# Tuning a minibinder against a long-chain fatty acid–CoA ligase

The surface this binder covers is largely helical, with aromatic and aliphatic side chains interspersed with polar groups and bordered by loops. It belongs to a long-chain fatty acid–CoA ligase from Alcaligenaceae, and the sequence used here may be just one domain of the enzyme.

Target sequence: MPFTLDFLQSMAHTHGEMTAVQQNGVEVSYAELATAVNALAVALQMLDPTHQSRVGLCAGLTLEYLVSVLAIQAANKIPVLLDAQASSKQLHDVLDVHQPTAIIVDEEGDAKINCDNEIKIRIAQFEGLVLTYHAHTPVPPEDTSGRYPILKL

Starting minibinder, 87 residues: DLRELFDPLRDYYEYVKDYFLDDDDFDEDDRDEIRDFFERFDRELEELADRIDDGEDEADVFQLFHELFTELLAFIYKYTFIAVRNR

Predicted complex (target, then binder):
Amino acid sequence: MPFTLDFLQSMAHTHGEMTAVQQNGVEVSYAELATAVNALAVALQMLDPTHQSRVGLCAGLTLEYLVSVLAIQAANKIPVLLDAQASSKQLHDVLDVHQPTAIIVDEEGDAKINCDNEIKIRIAQFEGLVLTYHAHTPVPPEDTSGRYPILKL
Amino acid sequence: DLRELFDPLRDYYEYVKDYFLDDDDFDEDDRDEIRDFFERFDRELEELADRIDDGEDEADVFQLFHELFTELLAFIYKYTFIAVRNR
Repeated sequence: MPFTLDFLQSMAHTHGEMTAVQQNGVEVSYAELATAVNALAVALQMLDPTHQSRVGLCAGLTLEYLVSVLAIQAANKIPVLLDAQASSKQLHDVLDVHQPTAIIVDEEGDAKINCDNEIKIRIAQFEGLVLTYHAHTPVPPEDTSGRYPILKL
Repeated sequence: DLRELFDPLRDYYEYVKDYFLDDDDFDEDDRDEIRDFFERFDRELEELADRIDDGEDEADVFQLFHELFTELLAFIYKYTFIAVRNR
């Protein structure tokens, strides 16, 4: 059974200020993560309401990548995770096999993948949700050693 | 309710496990690390379920939910490079 929003939403509701991930000294709370994931999941559902359809993802490993994986699953879709270092030909061979109904890309993936713009979702269009978290003045990380791990990206 | 958190976490973990165990694109060293992760995570989930059933303090059990979820995210982040499932 695919991942749902229930776990993330419950964490965001009950412990929303708790840091879920950290990137470059910027802490992202469960509330912020859930918001970004939900916004992208809604966009995916609006583009294609079909359950269990395939959504491609070709991007570098960033916070936006993690948000995208979680959003695909939250939208009740099947992720097709593409190697961001692969050639255009290799990417198109995989896409021909899996036939995703949407493809999430960063700038490099966008340049390599030739498909209809209607199905291409550019991370830059959703960076505003994640950049809102990154636009906060970074604070020194709290010492959380010995209490719980924080995922550092 | 802790059971309402446990079932979604377990279901997500099983999905991740099935996704990665069906993948032939990993080299043998990576497959060993992936198998070791799943064996450890299986045990950690059983321990979490036991603690919930034993009625342990909710704050302590909730901390374990957070730890397991972040471990799973770290695993996904590390091993999501499988972009091509070619024959």

The binder meets the target through its first helix, its third helix and the loop that follows. All structures here are computed, and every change in binding reflects how a structure prediction model scores that variant's interface, with nothing measured. Each design is made from the best one so far, called the parent, and its edits carry forward only if it beats that parent.

## 1. D11E and F81G

Binder D11, in the first helix, grazes target M1, while F81, in the tail loop, rests against target L61. The edited design is inferior by the score, and the model cannot place it with confidence. Glycine removes the ring that covers L61, a plausible cost, though the longer acid at position 11 may contribute.

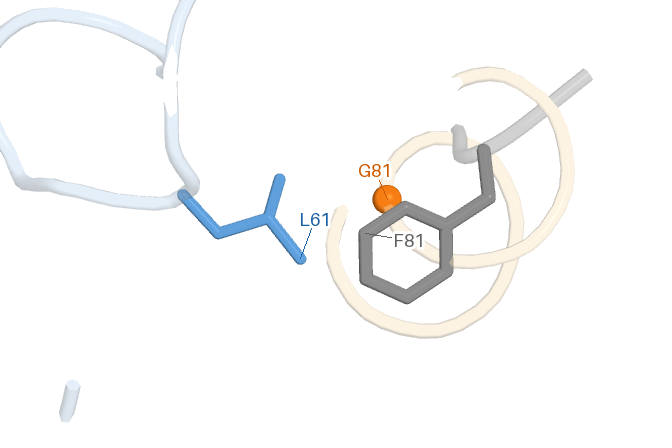
F81G near target L61, overlaid on the parent's pose, with the old side chain gray, the new one orange and target residues blue. The close-ups each come from a single predicted structure, whose polar contacts are dashed; the text goes by what most predictions agree on, which may be fewer bonds.

## 2. Y12F and N86M

In the first helix, binder Y12 lies against target F3 and Q73 and hydrogen bonds to the latter. N86, in the tail, has no lasting contact. By the score, this pair is inferior, and no reliable pose emerges. Phenylalanine keeps the ring but lacks the hydroxyl, so the bond to Q73 may matter, although the edit is not tested alone.

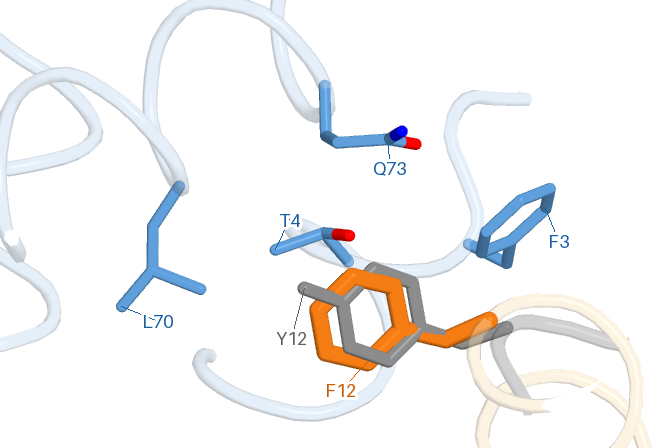
Y12F among target F3, T4, L70 and Q73.

## 3. Y15E and Q63K

Binder Y15 covers target P2 and Q73. On the third helix, Q63 touches target Y148 and hydrogen bonds to the backbone of R147. The result is far inferior by the score, with its placement uncertain. Trading a broad ring for a carboxylate probably sacrifices packing, and lysine may not reproduce glutamine's bond.

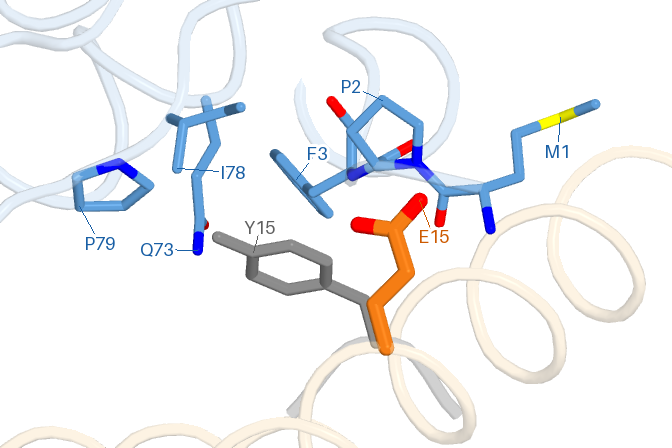
Y15E on the parent's pose, near target M1, P2, F3 and Q73.

## 4. Y77Q and F81H

Both binder rings lean on target L61. Y77, late in the third helix, also bonds to that residue's backbone and touches target L153. This design proves inferior by the score and has no dependable pose. Both replacements are more polar, which likely suits this leucine patch poorly.

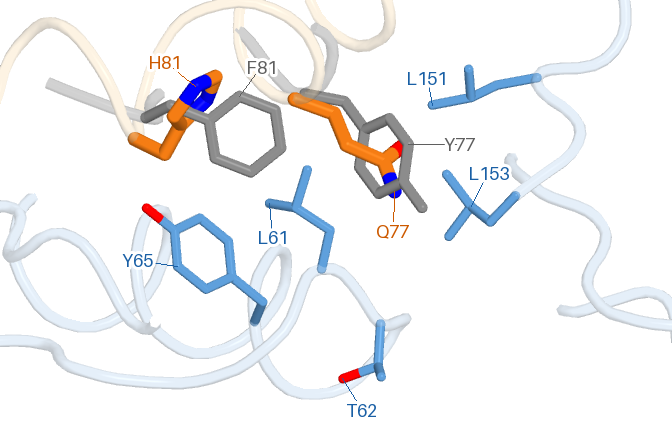
Y77Q and F81H on the parent's pose, beside target L61, Y65 and L153.

## 5. P8S, Q63I, L73E and A83L

Binder P8 meets target D6 and F7, Q63 meets target R147 and Y148, and L73 nestles among target L66, L70 and L151. A83 has no regular partner. Together the edits are far inferior by the score, leaving the complex unresolved. Burying glutamate among leucines is the most obvious suspect, but any of the four edits could contribute.

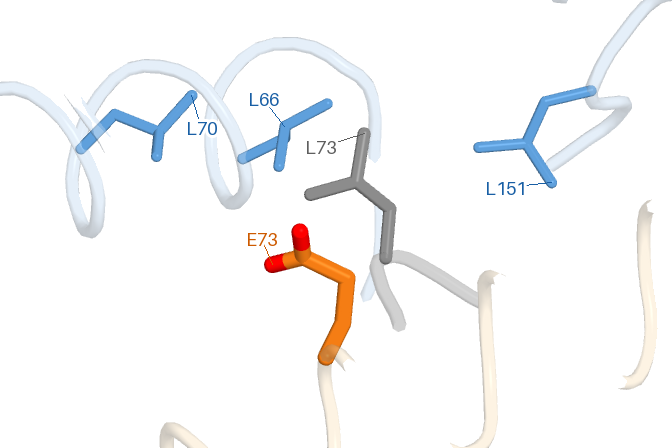
L73E among target L66, L70 and L151.

## 6. D11K and Y12H

These edits replace binder D11, which brushes target M1, and Y12, which engages target F3 and Q73. The score marks the variant as inferior, and its contacts cannot be read reliably. Histidine can hydrogen bond but may be too short to stand in for tyrosine. The charge reversal next door is another possible cause.

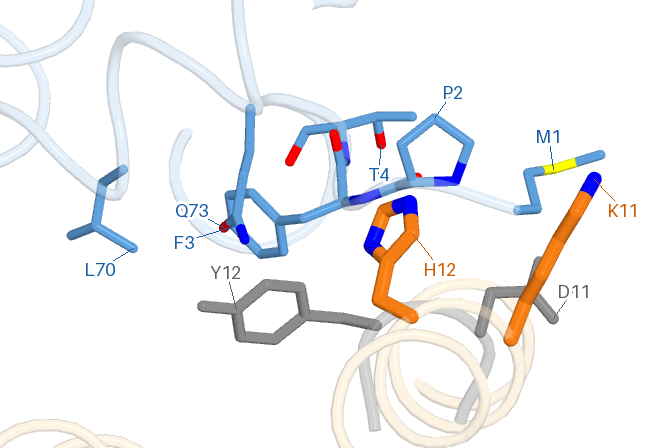
Y12H and D11K on the parent's pose, near target M1, F3 and Q73.

## 7. F62Y and L73A

On the third helix, binder F62 sits against target M11, H15 and M18, and L73 against the target's leucine cluster. This combination is inferior by the score, without a trustworthy pose. Alanine probably leaves a gap among the leucines, while tyrosine adds a hydroxyl that may lack a partner.

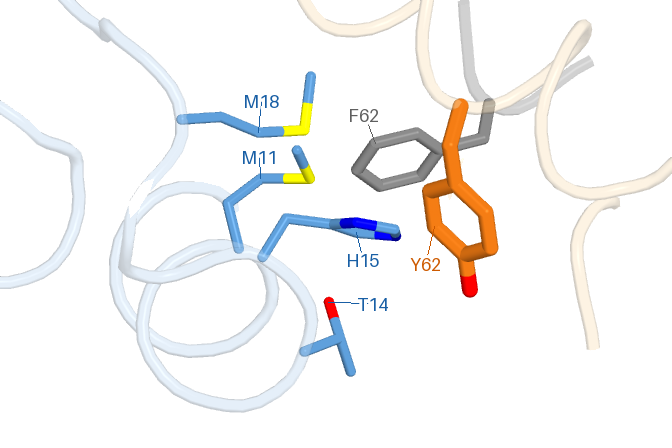
F62Y beside target M11, T14, H15 and M18.

## 8. Y19L and Y77M

Binder Y19, in the first helix, only skims target P79 and L81. Y77 touches target L61 and L153 and bonds to the L61 backbone. The design is superior by the score and becomes the parent.

Binder L19 makes no persistent contact. M77 gives up the hydrogen bond but adds target Y65 and L66 to its packing partners. A flexible, nonpolar chain may fit this patch better than a rigid ring, though removing the tyrosine at position 19 could also help.

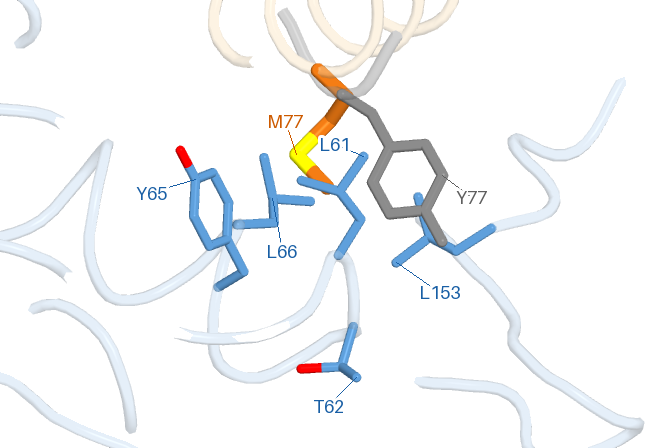
Y77M with target L61, Y65, L66 and L153.

## 9. L5Q, E67Q, T70P and M77F

Binder L5 contacts target S10 and M11, E67 contacts target P149, and T70 contacts target L151. M77 occupies the patch just described. By the score the variant is far inferior, and the model finds no convincing placement. Proline lacks the backbone hydrogen a helix needs and may distort the third helix, so the result says little about the other edits.

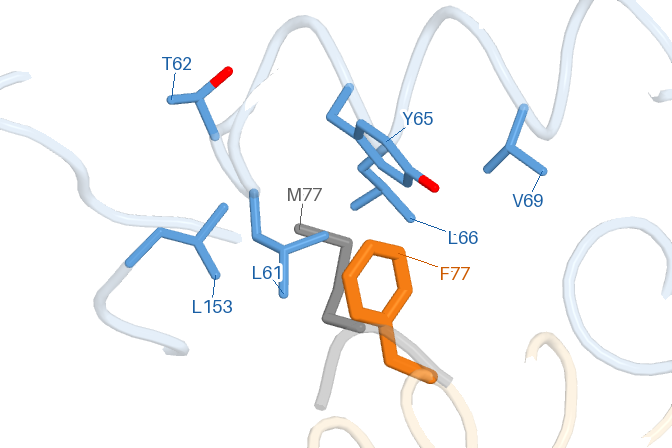
M77F among target L61, Y65, L66, V69 and L153.

## 10. F62L and L73A

In this parent, binder F62 rests on target H15 and M18, and L73 on target L66 and L151. Shrinking both gives a design that is far inferior by the score, with no settled pose. Lost nonpolar packing is the likely reason. L73A also appears in design 7, but never by itself.

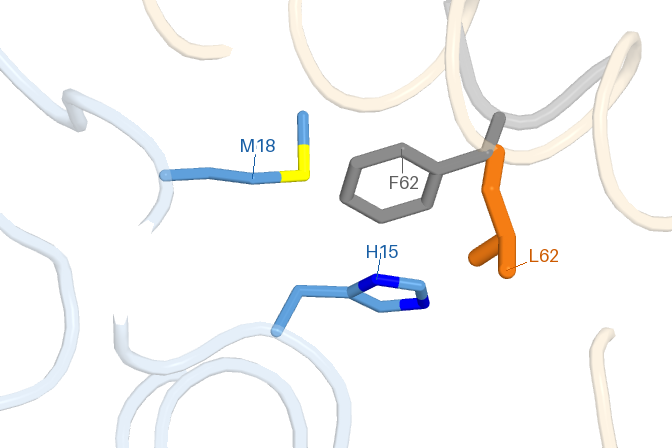
F62L next to target H15 and M18.

## 11. H66F, I76L, F81Y and R85E

Binder H66, in the third helix, fits against target M18, Y30 and Y148, hydrogen bonding to Y30 and the P149 backbone. Binder I76 grazes target V69, while F81 and R85 have no stable contacts here. The outcome is far inferior by the score, and the pose is uncertain. Phenylalanine cannot make histidine's side-chain bonds, which may explain part of the drop.

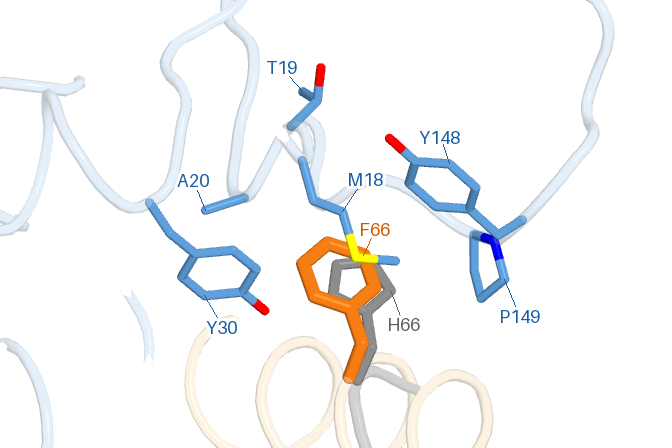
H66F on the parent's pose, with target M18, Y30, Y148 and P149.

## 12. Y15D and F65H

Binder Y15 lies over target M1 and P2, and F65 over target F7 and M11. The new design is far inferior to the parent by the score and cannot be positioned reliably. Both edits put more polar groups against mostly nonpolar partners, where shedding water is probably poorly repaid.

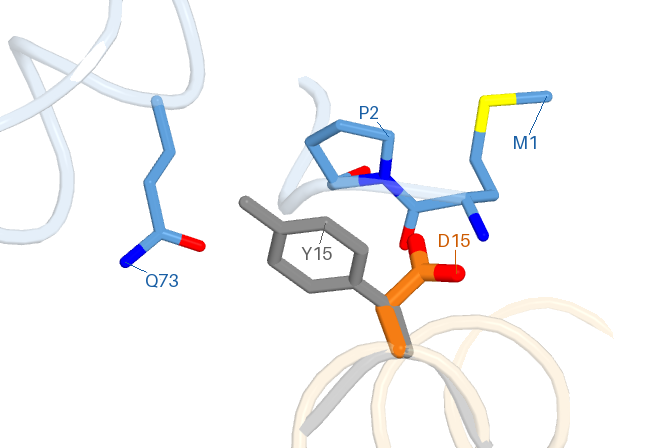
Y15D on the parent's pose, near target M1, P2 and Q73.

## 13. Y12D, F62L, L73K and F81M

Binder Y12 engages target P2, F3 and Q73, F62 touches target H15 and M18, and L73 touches target L66 and L151. F81 has no consistent partner. The score rates this set far inferior, and no clear binding mode appears. Placing charges at packing sites on both helices probably undermines the interface.

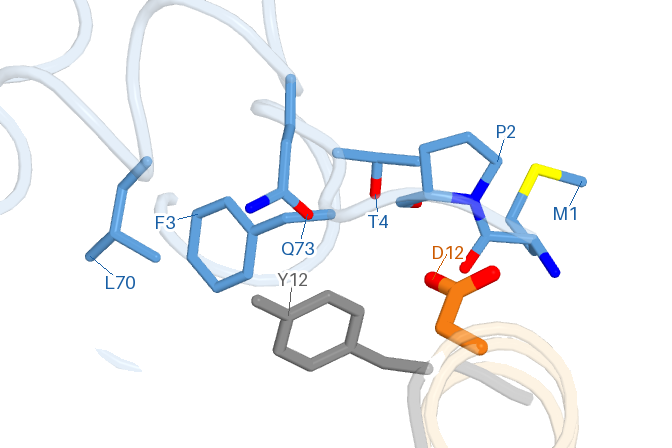
Y12D on the parent's pose, among target P2, F3, L70 and Q73.

## 14. Y15K, F62M, H66Y and E67R

Binder Y15 covers target M1 and P2. Along the third helix, F62 meets target H15 and M18, H66 bonds to target Y30 and P149, and E67 also touches P149. This variant comes out far inferior by the score, with its placement in doubt. Tyrosine may be too long for the histidine site, and the added positive charges may fit poorly, but these effects cannot be separated.

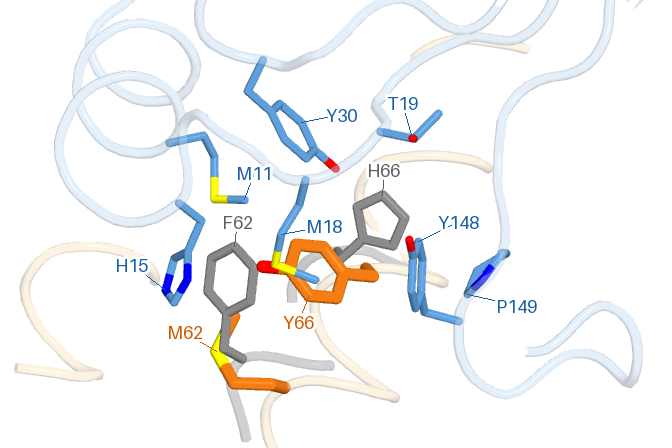
H66Y and F62M with target H15, M18, Y30 and P149.

## 15. I82G

Binder I82 sits in the tail loop without a lasting target contact. Replacing it with glycine is superior by the score, and the edit is carried forward.

The pose shifts, and the G82 backbone hydrogen bonds to target K152, which also gains a salt bridge with binder D23. Binder Y15 adds bonds to target Q73 and the Y148 backbone. In exchange, binder L5 and Y12 lose packing against target S10 and Q73, respectively, and binder D11 loses a backbone bond to target M1. This lone edit earns the credit, perhaps because glycine allows a loop shape that branched isoleucine resists.

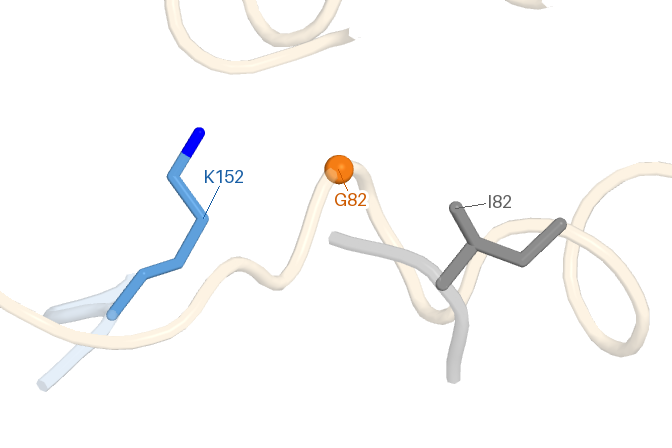
I82G near target K152, with the old binder laid onto the new pose.

## 16. M77H, T80M, A83K and N86F

Binder M77 now touches target Q23, L63 and L66, and T80 touches target L61 and Y65. Binder A83 brushes target K152, while N86 has no fixed partner. By the score, the design is far inferior, and it lacks a credible pose. Histidine may be too polar for the leucines, and the new lysine could repel K152.

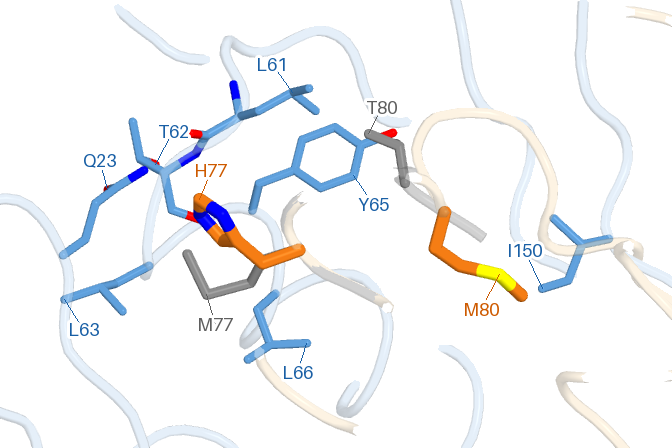
M77H and T80M on the parent's pose, near target Q23, L61, L63, Y65 and L66.

## 17. A59D and I76L

Both edits lie in the binder's third helix, where A59 has no regular contact and I76 only grazes target L66. The pair is superior by the score, giving a new parent. Neither replacement holds a target contact, though binder A83 gains packing against target L81. The contacts do not clearly explain the gain.

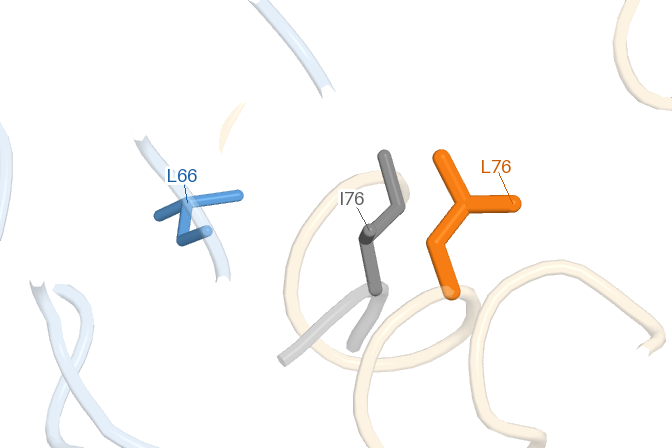
I76L beside target L66.

## 18. L5K, V16T, D59E and F65L

Binder L5 lies against target S10 and M11, and F65 against target F7 and M11. Neither V16 nor D59 consistently reaches the target. The score finds this design superior, and all four edits are kept.

Binder K5 stretches along target F7, S10, M11 and T14, hydrogen bonding to T14 and to both the side chain and backbone of S10. Binder L65 only brushes target F7, E59 skims target H15, and T16 has no steady partner. Elsewhere, binder P8 gains target D6 and binder F62 loses target M18. Lysine's nonpolar stem and bonding tip seem well matched to this mixed surface, although no variant isolates it.

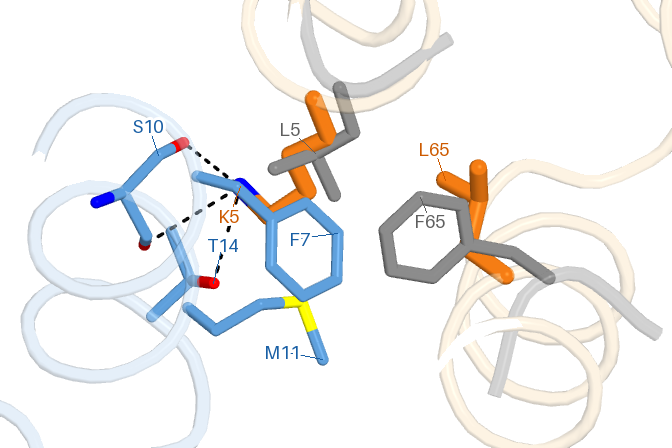
L5K and F65L with target F7, S10, M11 and T14.

## 19. E4K, K5D, L19A and F69W

Binder E4 grazes target S10, beside the network made by K5. Binder L19 now touches target I150 and bonds through its backbone to K152, while binder F69 sits against target F7, L8 and Y30. The result is inferior by the score, so the parent stays.

Binder W69 adds target F3 and a bond to the A20 backbone, and binder F62 and L73 pick up target M11 and V21. However, D5 keeps only target F7 and a bond to S10, and K4 merely brushes target D6 and S10. Binder A19 trades the old contacts for target P149, and M77 loses target Y65. The losses plausibly outweigh the gains, leaving tryptophan's own value unknown.

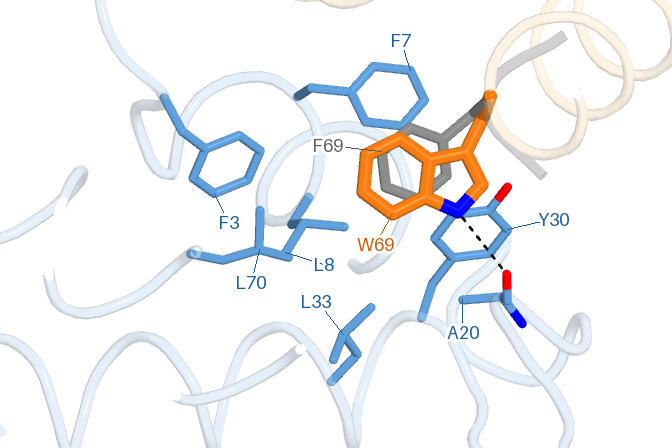
F69W among target F3, F7, L8, A20 and Y30.

## What this target wants

Design 18 is the best overall, far superior to the start by the score and with a confidently predicted interface. It carries L5K, V16T, Y19L, A59E, F65L, I76L, Y77M and I82G.

Final sequence: DLREKFDPLRDYYEYTKDLFLDDDDFDEDDRDEIRDFFERFDRELEELADRIDDGEDEEDVFQLLHELFTELLAFLMKYTFGAVRNR

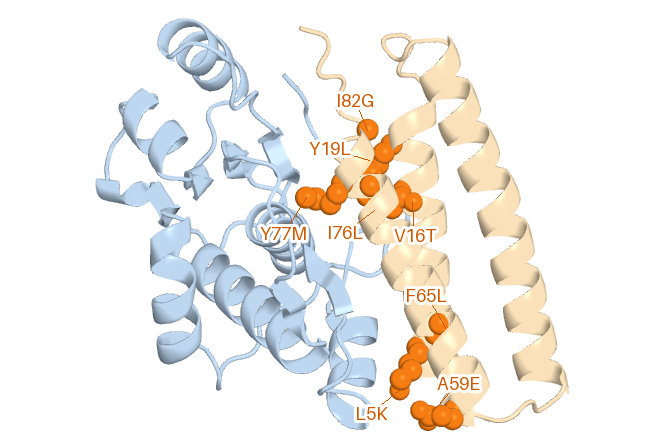
The final complex, with the target pale blue, the binder pale orange and side chains that differ from the start as orange spheres.

On the binder's first helix, the predictions favor side chains that both pack and hydrogen bond: lysine at 5 for target S10 and T14, and tyrosines at 12 and 15 for the target's N-terminus and Q73. Binder P8 and L9 cover target F7, and binder L19 meets target I150.

On the third helix, they favor phenylalanines at 62 and 69, histidine at 66 to bond with target Y30, and leucine at 73 and methionine at 77 for the nonpolar patch around target L66. In the tail, binder T80 and F81 extend that packing, while glycine at 82 offers its backbone to target K152.

The predictions argue against charges at binder positions 12, 15 and 73, shrinking the leucine at 73, polar replacements at 77, larger rings at 66 and proline within the third helix. Most of these lessons come from combined edits, so they are inferences, and whether any design binds remains to be measured.